Substitutions in an antibody Fv against PduA

The target is propanediol utilization protein PduA from Clostridia: MIFLRPAVGIIEAIGLTAAIQAADTAVKAADVQLLGYELSKGKGMVTVRFSGDVGAVTAALEAAVAAAREVSGVYASLVLPKPHEELDKLLYRQKKDNVD

The starting Fv, numbered sequentially along each chain: VH: EVQLQESGPSLVKPSQTLSLTCSVTGDSVTSHSWSWIRKFPGNKLEYMGYIPSKGNTYYHPSLKSRISITRDTSKNQHYLQLSSVTTEDTATYYCANEFLRYWGEGTLVTVSA VL: DIVLTQSPATLSVTPGDSVSLSCRASQSIYLNLHWYQQKSHESPRLLIKYASQLLSGIPSRFSGSGSGTDFTLSINSVETEDFGMYFCQQSVMEPTTFGGGTKLEIK

Folding the sequences together gives this model.
């Protein structure tokens, strides 16, 4: 039996504070694993990614959107069903490689 | 259990400001942001914006110059103002919760001379 | 803006028929499509979120499928209470947008 790959939730929040609130809220709201964040090119957009089953991801995403809206807002949010495995290095990238 | 009810004038003259109130009742509200949506004749739905309990109000870009959404937390109400209306603003106006699960009954606003 | 195109505009059926309503997005919205029902003189009612997740209290004869740009709402054995307007909505980007609707009417 082949395991289905987990779904991924992605929220692009406006500003780092909104993204941190979104990430914290997402992991507290449902059984999801935080995959990391990235600063988007442009002024202050931050992408947060998390994985789990589709139900957990949608619940976490809704909670994260609500949290980010209470701060600076959301540019985009989406749920990916079982992403193609070639996306693993984009979706499951470790934050430890960041240059700072 | 969440109930929303729109109120305000049903007839507004061109160039005036349309003003509506949404009253929210219920004891199991999990959302702190509230939305306004309108439905034009011909069944076209347009999302107008939302107001969070904190943070910045969001407005649809096409309405940004004419729209204001405000709230009164003590009355559990939020308000829509749309200035400089024309007959093209004739629509049924709804308030709804953040994720559009709970909607008010809607109120028809007609803009005519 | 993401444009959602619903087809057909009107669908005339007899109670007991099974039907499918289409919603097509101008660009991929992955699973982020939601379906609403609106009966005459009522407010919209959310039926399905995230393409296929049926809300509690919605009859099991309703189902949703699709991802990316092509989505389908299916009603197995239409009942008289199902007649009305059906709208799709995308939630990927603000502002959220709606399709033009499909009217389901009795033949």
């Amino acid at each position: 039996m082949i395991f289905l790959r987990p779904a991924v939730g992605i929220i692009e929040a406006i500003g780092l504070t909104a993204a941190i609130q979104a990430a914290d809220t997402a992991v507290k709201a449902a059984d999801v694993q935080l995959l990391g964040y990235e600063l988007s090119k442009g002024k202050g957009m931050v992408t947060v990614r998390f994985s789990g089953d589709v139900g957990a991801v949608t619940a976490a995403l809704e909670a994260a959107v609500a949290a980010a809206r209470e701060v600076s807002g959301v540019y985009a949010s989406l749920v990916l069903p079982k992403p193609h495995e070639e996306l693993d290095k984009l979706l499951y990238r470790q934050k430890k490689d960041n240059v700072d | 259990e969440v109930q929303l009810q729109e109120s305000g004038p049903s007839l507004v003259k061109p160039s005036q400001t349309l003003s509506l109130t949404c009253s929210v009742t219920g004891d199991s509200v999990t959302s702190h942001s509230w939305s306004w949506i309108r439905k034009f004749p011909g069944n076209k739905l347009e999302y107008m914006g939302y107001i969070p309990s904190k943070g910045n109000t969001y407005y649809h870009p096409s309405l940004k110059s004419r729209i204001s959404i405000t709230r009164d937390t003590s009355k559990n109400q939020h308000y829509l103002q749309l200035s400089s209306v024309t007959t093209e603003d004739t629509a049924t106006y709804y308030c709804a919760n953040e994720f559009l699960r709970y909607w008010g009954e809607g109120t028809l606003v007609t803009v005519s001379a | 803006d993401i444009v959602l195109t619903q087809s057909p505009a009107t669908l005339s059926v007899t109670p007991g028929d099974s039907v499918s309503l289409s919603c097509r997005a101008s660009q991929s919205i992955y699973l982020n499509l939601h379906w609403y029902q609106q009966k005459s003189h009522e407010s919209p009612r959310l039926l399905i979120k995230y393409a296929s997740q049926l809300l509690s209290g919605i009859p099991s004869r309703f189902s949703g499928s699709g991802s990316g740009t092509d989505f389908t709402l299916s009603i197995n054995s239409v009942e008289t209470e199902d007649f009305g307007m059906y709208f799709c909505q995308q939630s990927v980007m603000e502002p959220t947008t709606f399709g033009g609707g499909t009217k389901l009417e009795i033949k």

Every structure, gain, loss and tie described here is a computational estimate, not a measurement.

Q: Heavy Tyr50 rests against target Arg69, and light Tyr50 against target Thr58 and Val79. Does heavy Y50F with light Y50L compromise binding?

A: Yes, predicted binding falls sharply. The complex cannot be modelled reliably, so neither substitution can be singled out. The starting design remains the parent sequence.

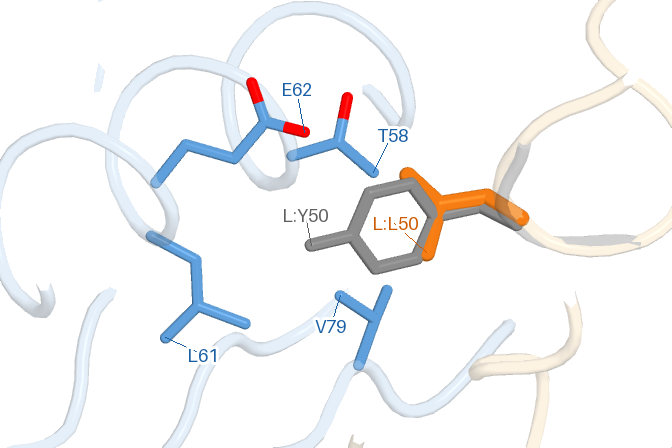
Light Y50L overlaid on the parent pose, with the old side chain gray, the new one orange, and target Thr58, Leu61, Glu62 and Val79 blue. In every panel, a dashed line is a polar contact in that particular model; only those that persist from model to model count as bonds in the text.

Q: Heavy Ser53 hydrogen-bonds to target Glu70, and heavy Glu98 forms a salt bridge with target Arg69. Would a design with heavy S53R and E98Q lose grip?

A: Yes, its modelled grip loosens greatly. The salt bridge and the serine's side-chain bond disappear, as does heavy Gly55's backbone bond to target Glu70. Losing charge pairing is a plausible cause, though either substitution could contribute.

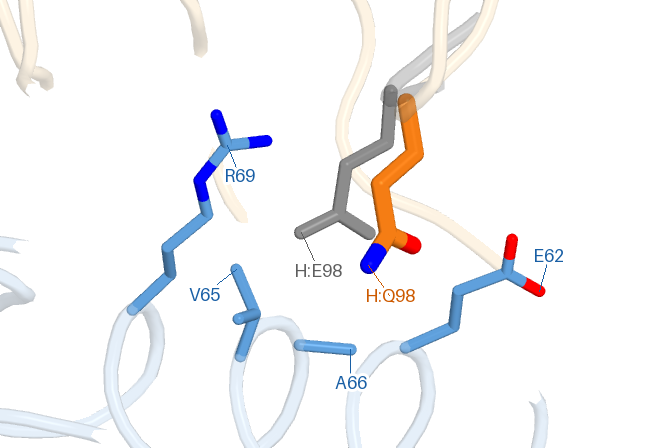
Heavy E98Q beside target Glu62, Val65, Ala66 and Arg69.

Q: Heavy Pro52, in CDR-H2, touches target Glu70. Is heavy P52V an improvement or a regression?

A: A predicted improvement, and it is carried forward. Valine reaches both target Arg69 and Glu70, and heavy Ser33 gains a hydrogen bond to that arginine. Replacing the rigid proline may let the loop settle against the helix, despite losing heavy Gly55's backbone bond.

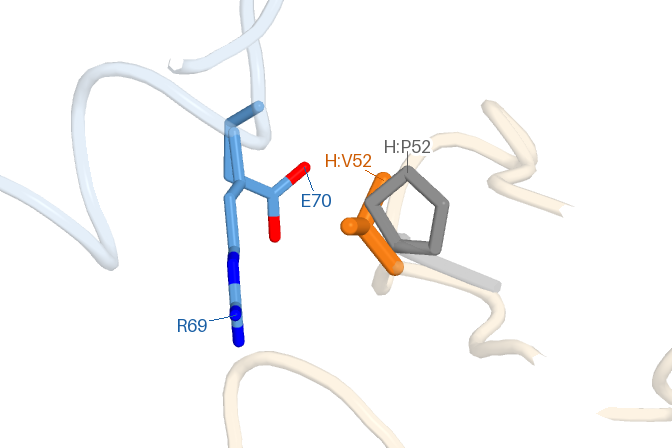
Heavy P52V beside target Arg69 and Glu70.

Q: Light Asn32 touches target Leu78 and bonds to the backbone of target Val79, while light Gln53 hydrogen-bonds to target Thr58. Do light N32W and Q53S compromise binding?

A: Yes, severely in the prediction, which yields no dependable pose. Tryptophan may crowd the target strand, but its effect cannot be separated from the serine's.

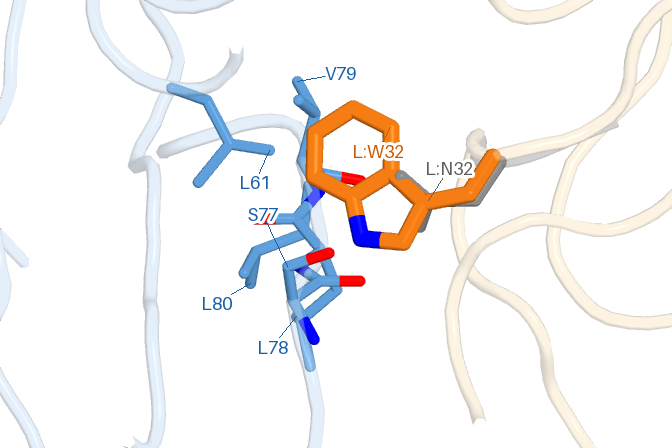
Light N32W overlaid on the parent pose, near target Leu61 and Ser77 through Leu80.

Q: Light Tyr50, in CDR-L2, contacts target Thr58 and Val79 and now hydrogen-bonds to target Glu62. Would light Y50R loosen the grip?

A: Yes, the expected grip is far weaker, and the antibody's placement becomes uncertain. A flexible, charged side chain probably cannot replace an aromatic ring on this partly hydrophobic patch.

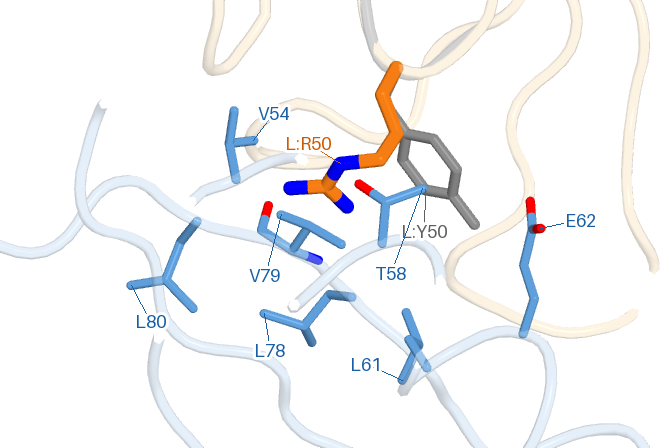
Light Y50R overlaid on the parent pose, near target Thr58, Leu61, Glu62 and Val79.

Q: Light Tyr30, in CDR-L1, lies against target Leu78 and Leu80. Is light Y30G a step forward or back?

A: A step forward in computed binding, and it joins the parent sequence. Glycine only grazes the strand, but light Asn32 gains a hydrogen bond to the backbone of target Ser77. Removing the side chain may help the loop fit along the strand.

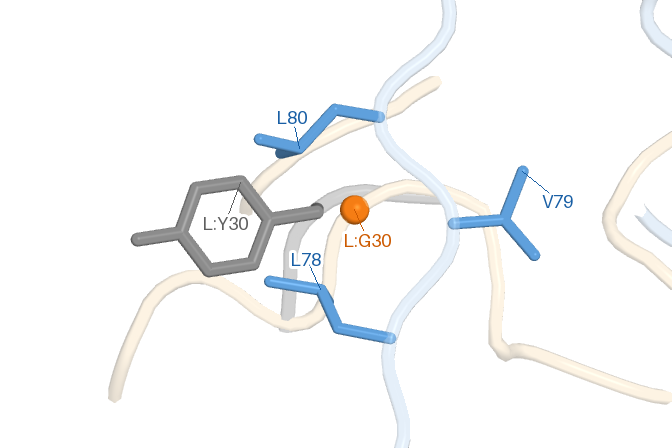
Light Y30G beside target Leu78, Val79 and Leu80.

Q: Light Thr96, in CDR-L3, makes no lasting target contact. Does light T96Y compromise binding?

A: No, it is predicted to roughly match the parent sequence, and is not kept. Tyrosine hydrogen-bonds to target Arg69, while light Lys49 loses its salt bridge to target Glu62, so the changes may cancel.

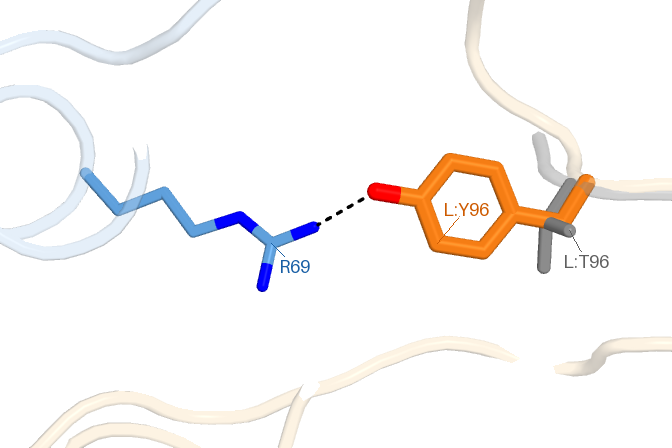
Light T96Y beside target Arg69.

Q: Light Asn32 now bonds to the target backbone at Ser77 and Val79. Would a light N32P design lose grip?

A: Yes, its predicted grip weakens drastically, and no trustworthy pose emerges. Proline cannot donate hydrogen bonds and restricts the backbone, which may distort CDR-L1.

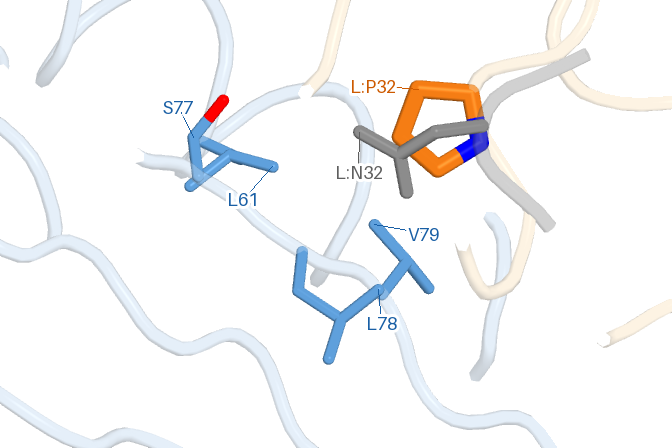
Light N32P overlaid on the parent pose, near target Leu61, Ser77, Leu78 and Val79.

Q: Heavy Tyr50 touches target Arg69, and heavy Phe99 sits on target Glu62 and Val65. Is heavy Y50N with F99Y an improvement or a regression?

A: A large predicted regression. Without a reliable model of the complex, contacts cannot explain it or assign it to either substitution.

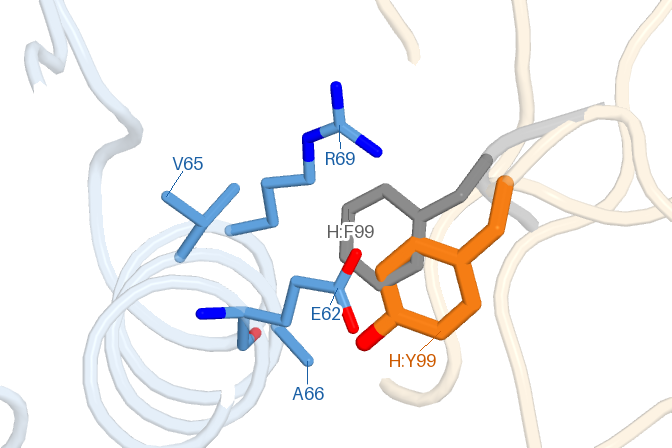
Heavy F99Y overlaid on the parent pose, near target Glu62, Val65, Ala66 and Arg69.

Q: Does heavy Y50F alone, which removes the hydroxyl from the ring against target Arg69, compromise binding?

A: Yes, computed binding is weaker. Phenylalanine still meets the arginine, so the contacts leave the loss unexplained. The hydroxyl may suit these polar surroundings.

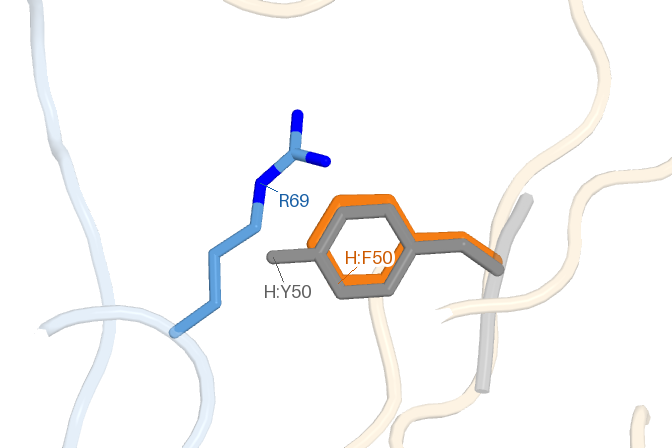
Heavy Y50F beside target Arg69.

Q: Heavy Arg101, in CDR-H3, has no consistent target contact, while light Tyr50 covers target Thr58, Glu62 and Val79. Would heavy R101Y with light Y50W loosen the grip?

A: No, the modelled grip tightens, and both enter the parent sequence. Both new residues hydrogen-bond to target Glu62, and tryptophan also reaches target Leu61. The larger ring may better fill the space between helix and strand, but the gain belongs to the pair.

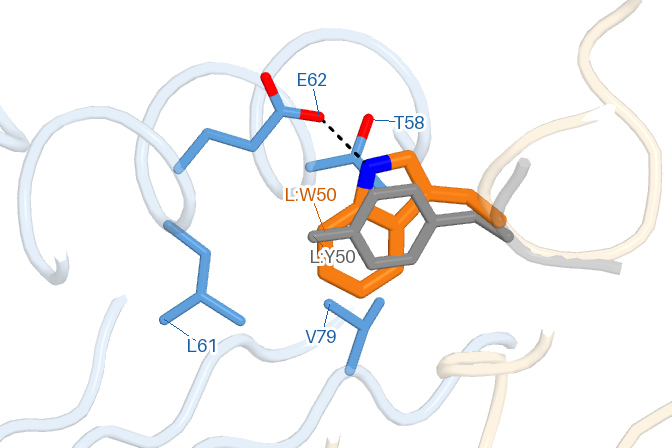
Light Y50W beside target Thr58, Leu61, Glu62 and Val79.

Q: Light Gly30 just brushes target Leu78 and Val79. Is light G30K an advance or a setback?

A: A major setback in predicted binding. Lysine contacts target Leu78 and Leu80, but heavy Ser33, Ser53 and Lys54 lose interactions with target Glu70. Added bulk here may shift the whole Fv.

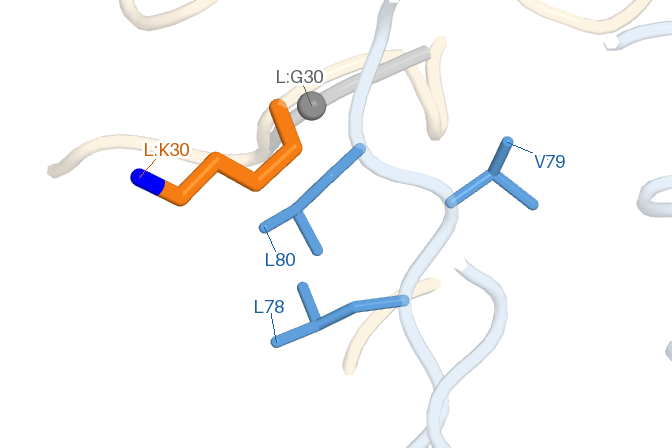
Light G30K beside target Leu78, Val79 and Leu80.

Q: Does light G30L, putting a hydrophobic side chain at that same glancing contact, compromise binding?

A: Yes, expected binding drops steeply. Leucine lies along target Leu78 through Leu80, yet light Leu31 loses its backbone bond to target Val79, and heavy Ser53 its side-chain bond to target Glu70. Bulk again seems to cost more than the packing repays.

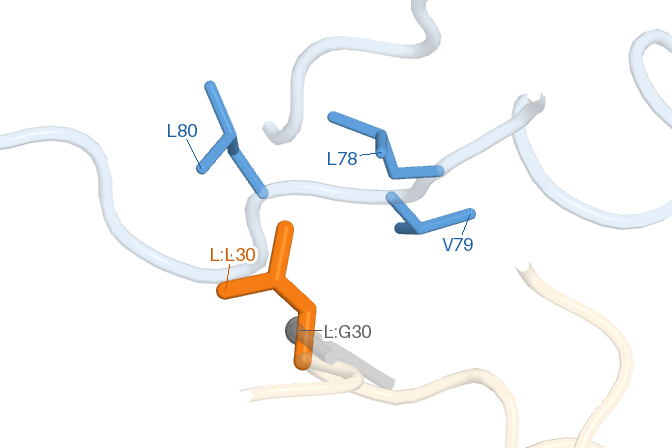
Light G30L beside target Leu78, Val79 and Leu80.

Q: Light Asn32 touches target Leu78 and bonds to the backbone on either side. Would a light N32M design lose grip?

A: No, its predicted grip is about the same, and the parent sequence stands. Methionine nestles against target Leu61 and Ser77 through Val79, so flexible nonpolar packing apparently compensates for the lost hydrogen bonds.

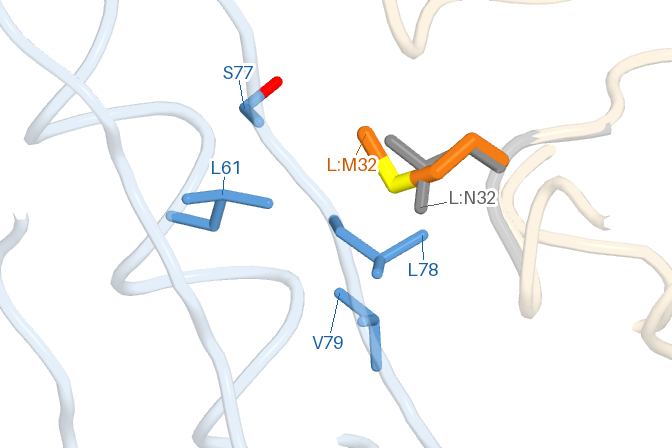
Light N32M beside target Leu61, Ser77, Leu78 and Val79.

Q: Heavy Ser53 bonds to target Glu70 through both backbone and side chain. Is heavy S53F an improvement or a regression?

A: Neither; it is computed to perform on par, and serine stays. The backbone bond survives, suggesting that the hydroxyl is dispensable. That hints at E98Q in the earlier heavy S53R and E98Q loss, though arginine could be harmful itself.

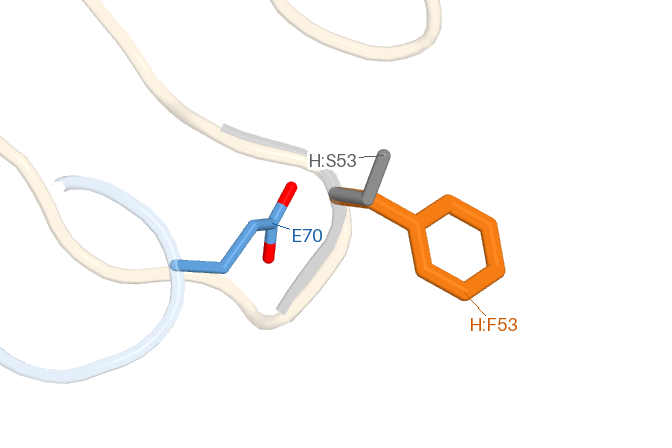
Heavy S53F beside target Glu70.

Q: Light Ile29 scarcely reaches target Leu78. Does light I29V compromise binding?

A: No, predicted binding is about level, and isoleucine is retained. Valine is equally peripheral, and contacts with target Glu62 lost by light Trp50 may be offset by those heavy Phe99 and Tyr101 gain.

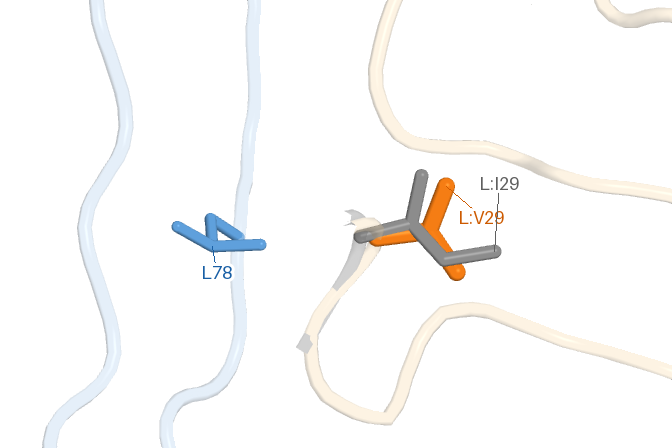
Light I29V beside target Leu78.

The best design combines heavy P52V and R101Y with light Y30G and Y50W. It has a confidently modelled interface and is predicted to bind far better than the start: VH: EVQLQESGPSLVKPSQTLSLTCSVTGDSVTSHSWSWIRKFPGNKLEYMGYIVSKGNTYYHPSLKSRISITRDTSKNQHYLQLSSVTTEDTATYYCANEFLYYWGEGTLVTVSA VL: DIVLTQSPATLSVTPGDSVSLSCRASQSIGLNLHWYQQKSHESPRLLIKWASQLLSGIPSRFSGSGSGTDFTLSINSVETEDFGMYFCQQSVMEPTTFGGGTKLEIK

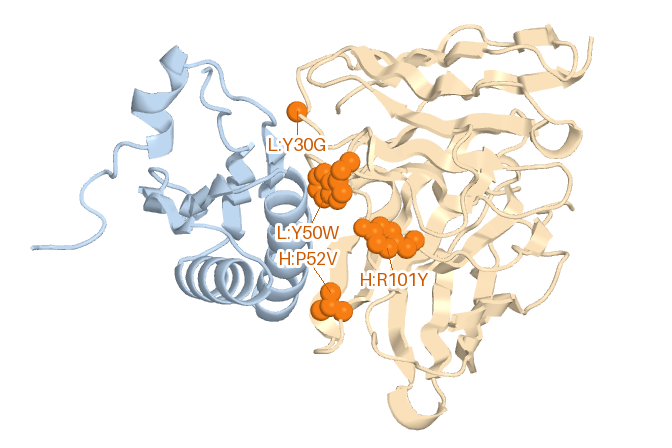
The final complex, with the target pale blue, the Fv pale orange and the substituted side chains as orange spheres.

Along the target helix, the predictions favor surrounding Arg69 and Glu70 with heavy Tyr50, heavy Val52, the CDR-H2 backbone, and the acidic heavy Glu98 and light Glu94. Around target Thr58 to Ala66 they favor aromatics: heavy Phe99, plus light Trp50 and heavy Tyr101, a pair that also hydrogen-bonds to target Glu62.

Along the target strand, they favor backbone bonds from light Leu31 and Val92 to target Val79 and Ser77, with glycine at light 30 and asparagine or methionine at light 32. Heavy 53, light 29 and light 96 tolerate some change. The predictions argue against bulk at light 30, proline at light 32, arginine at light 50 and removing heavy Tyr50's hydroxyl. Tryptophan at light 32, leucine at light 50 and neutralizing heavy Glu98 also look risky, though only on the evidence of paired substitutions.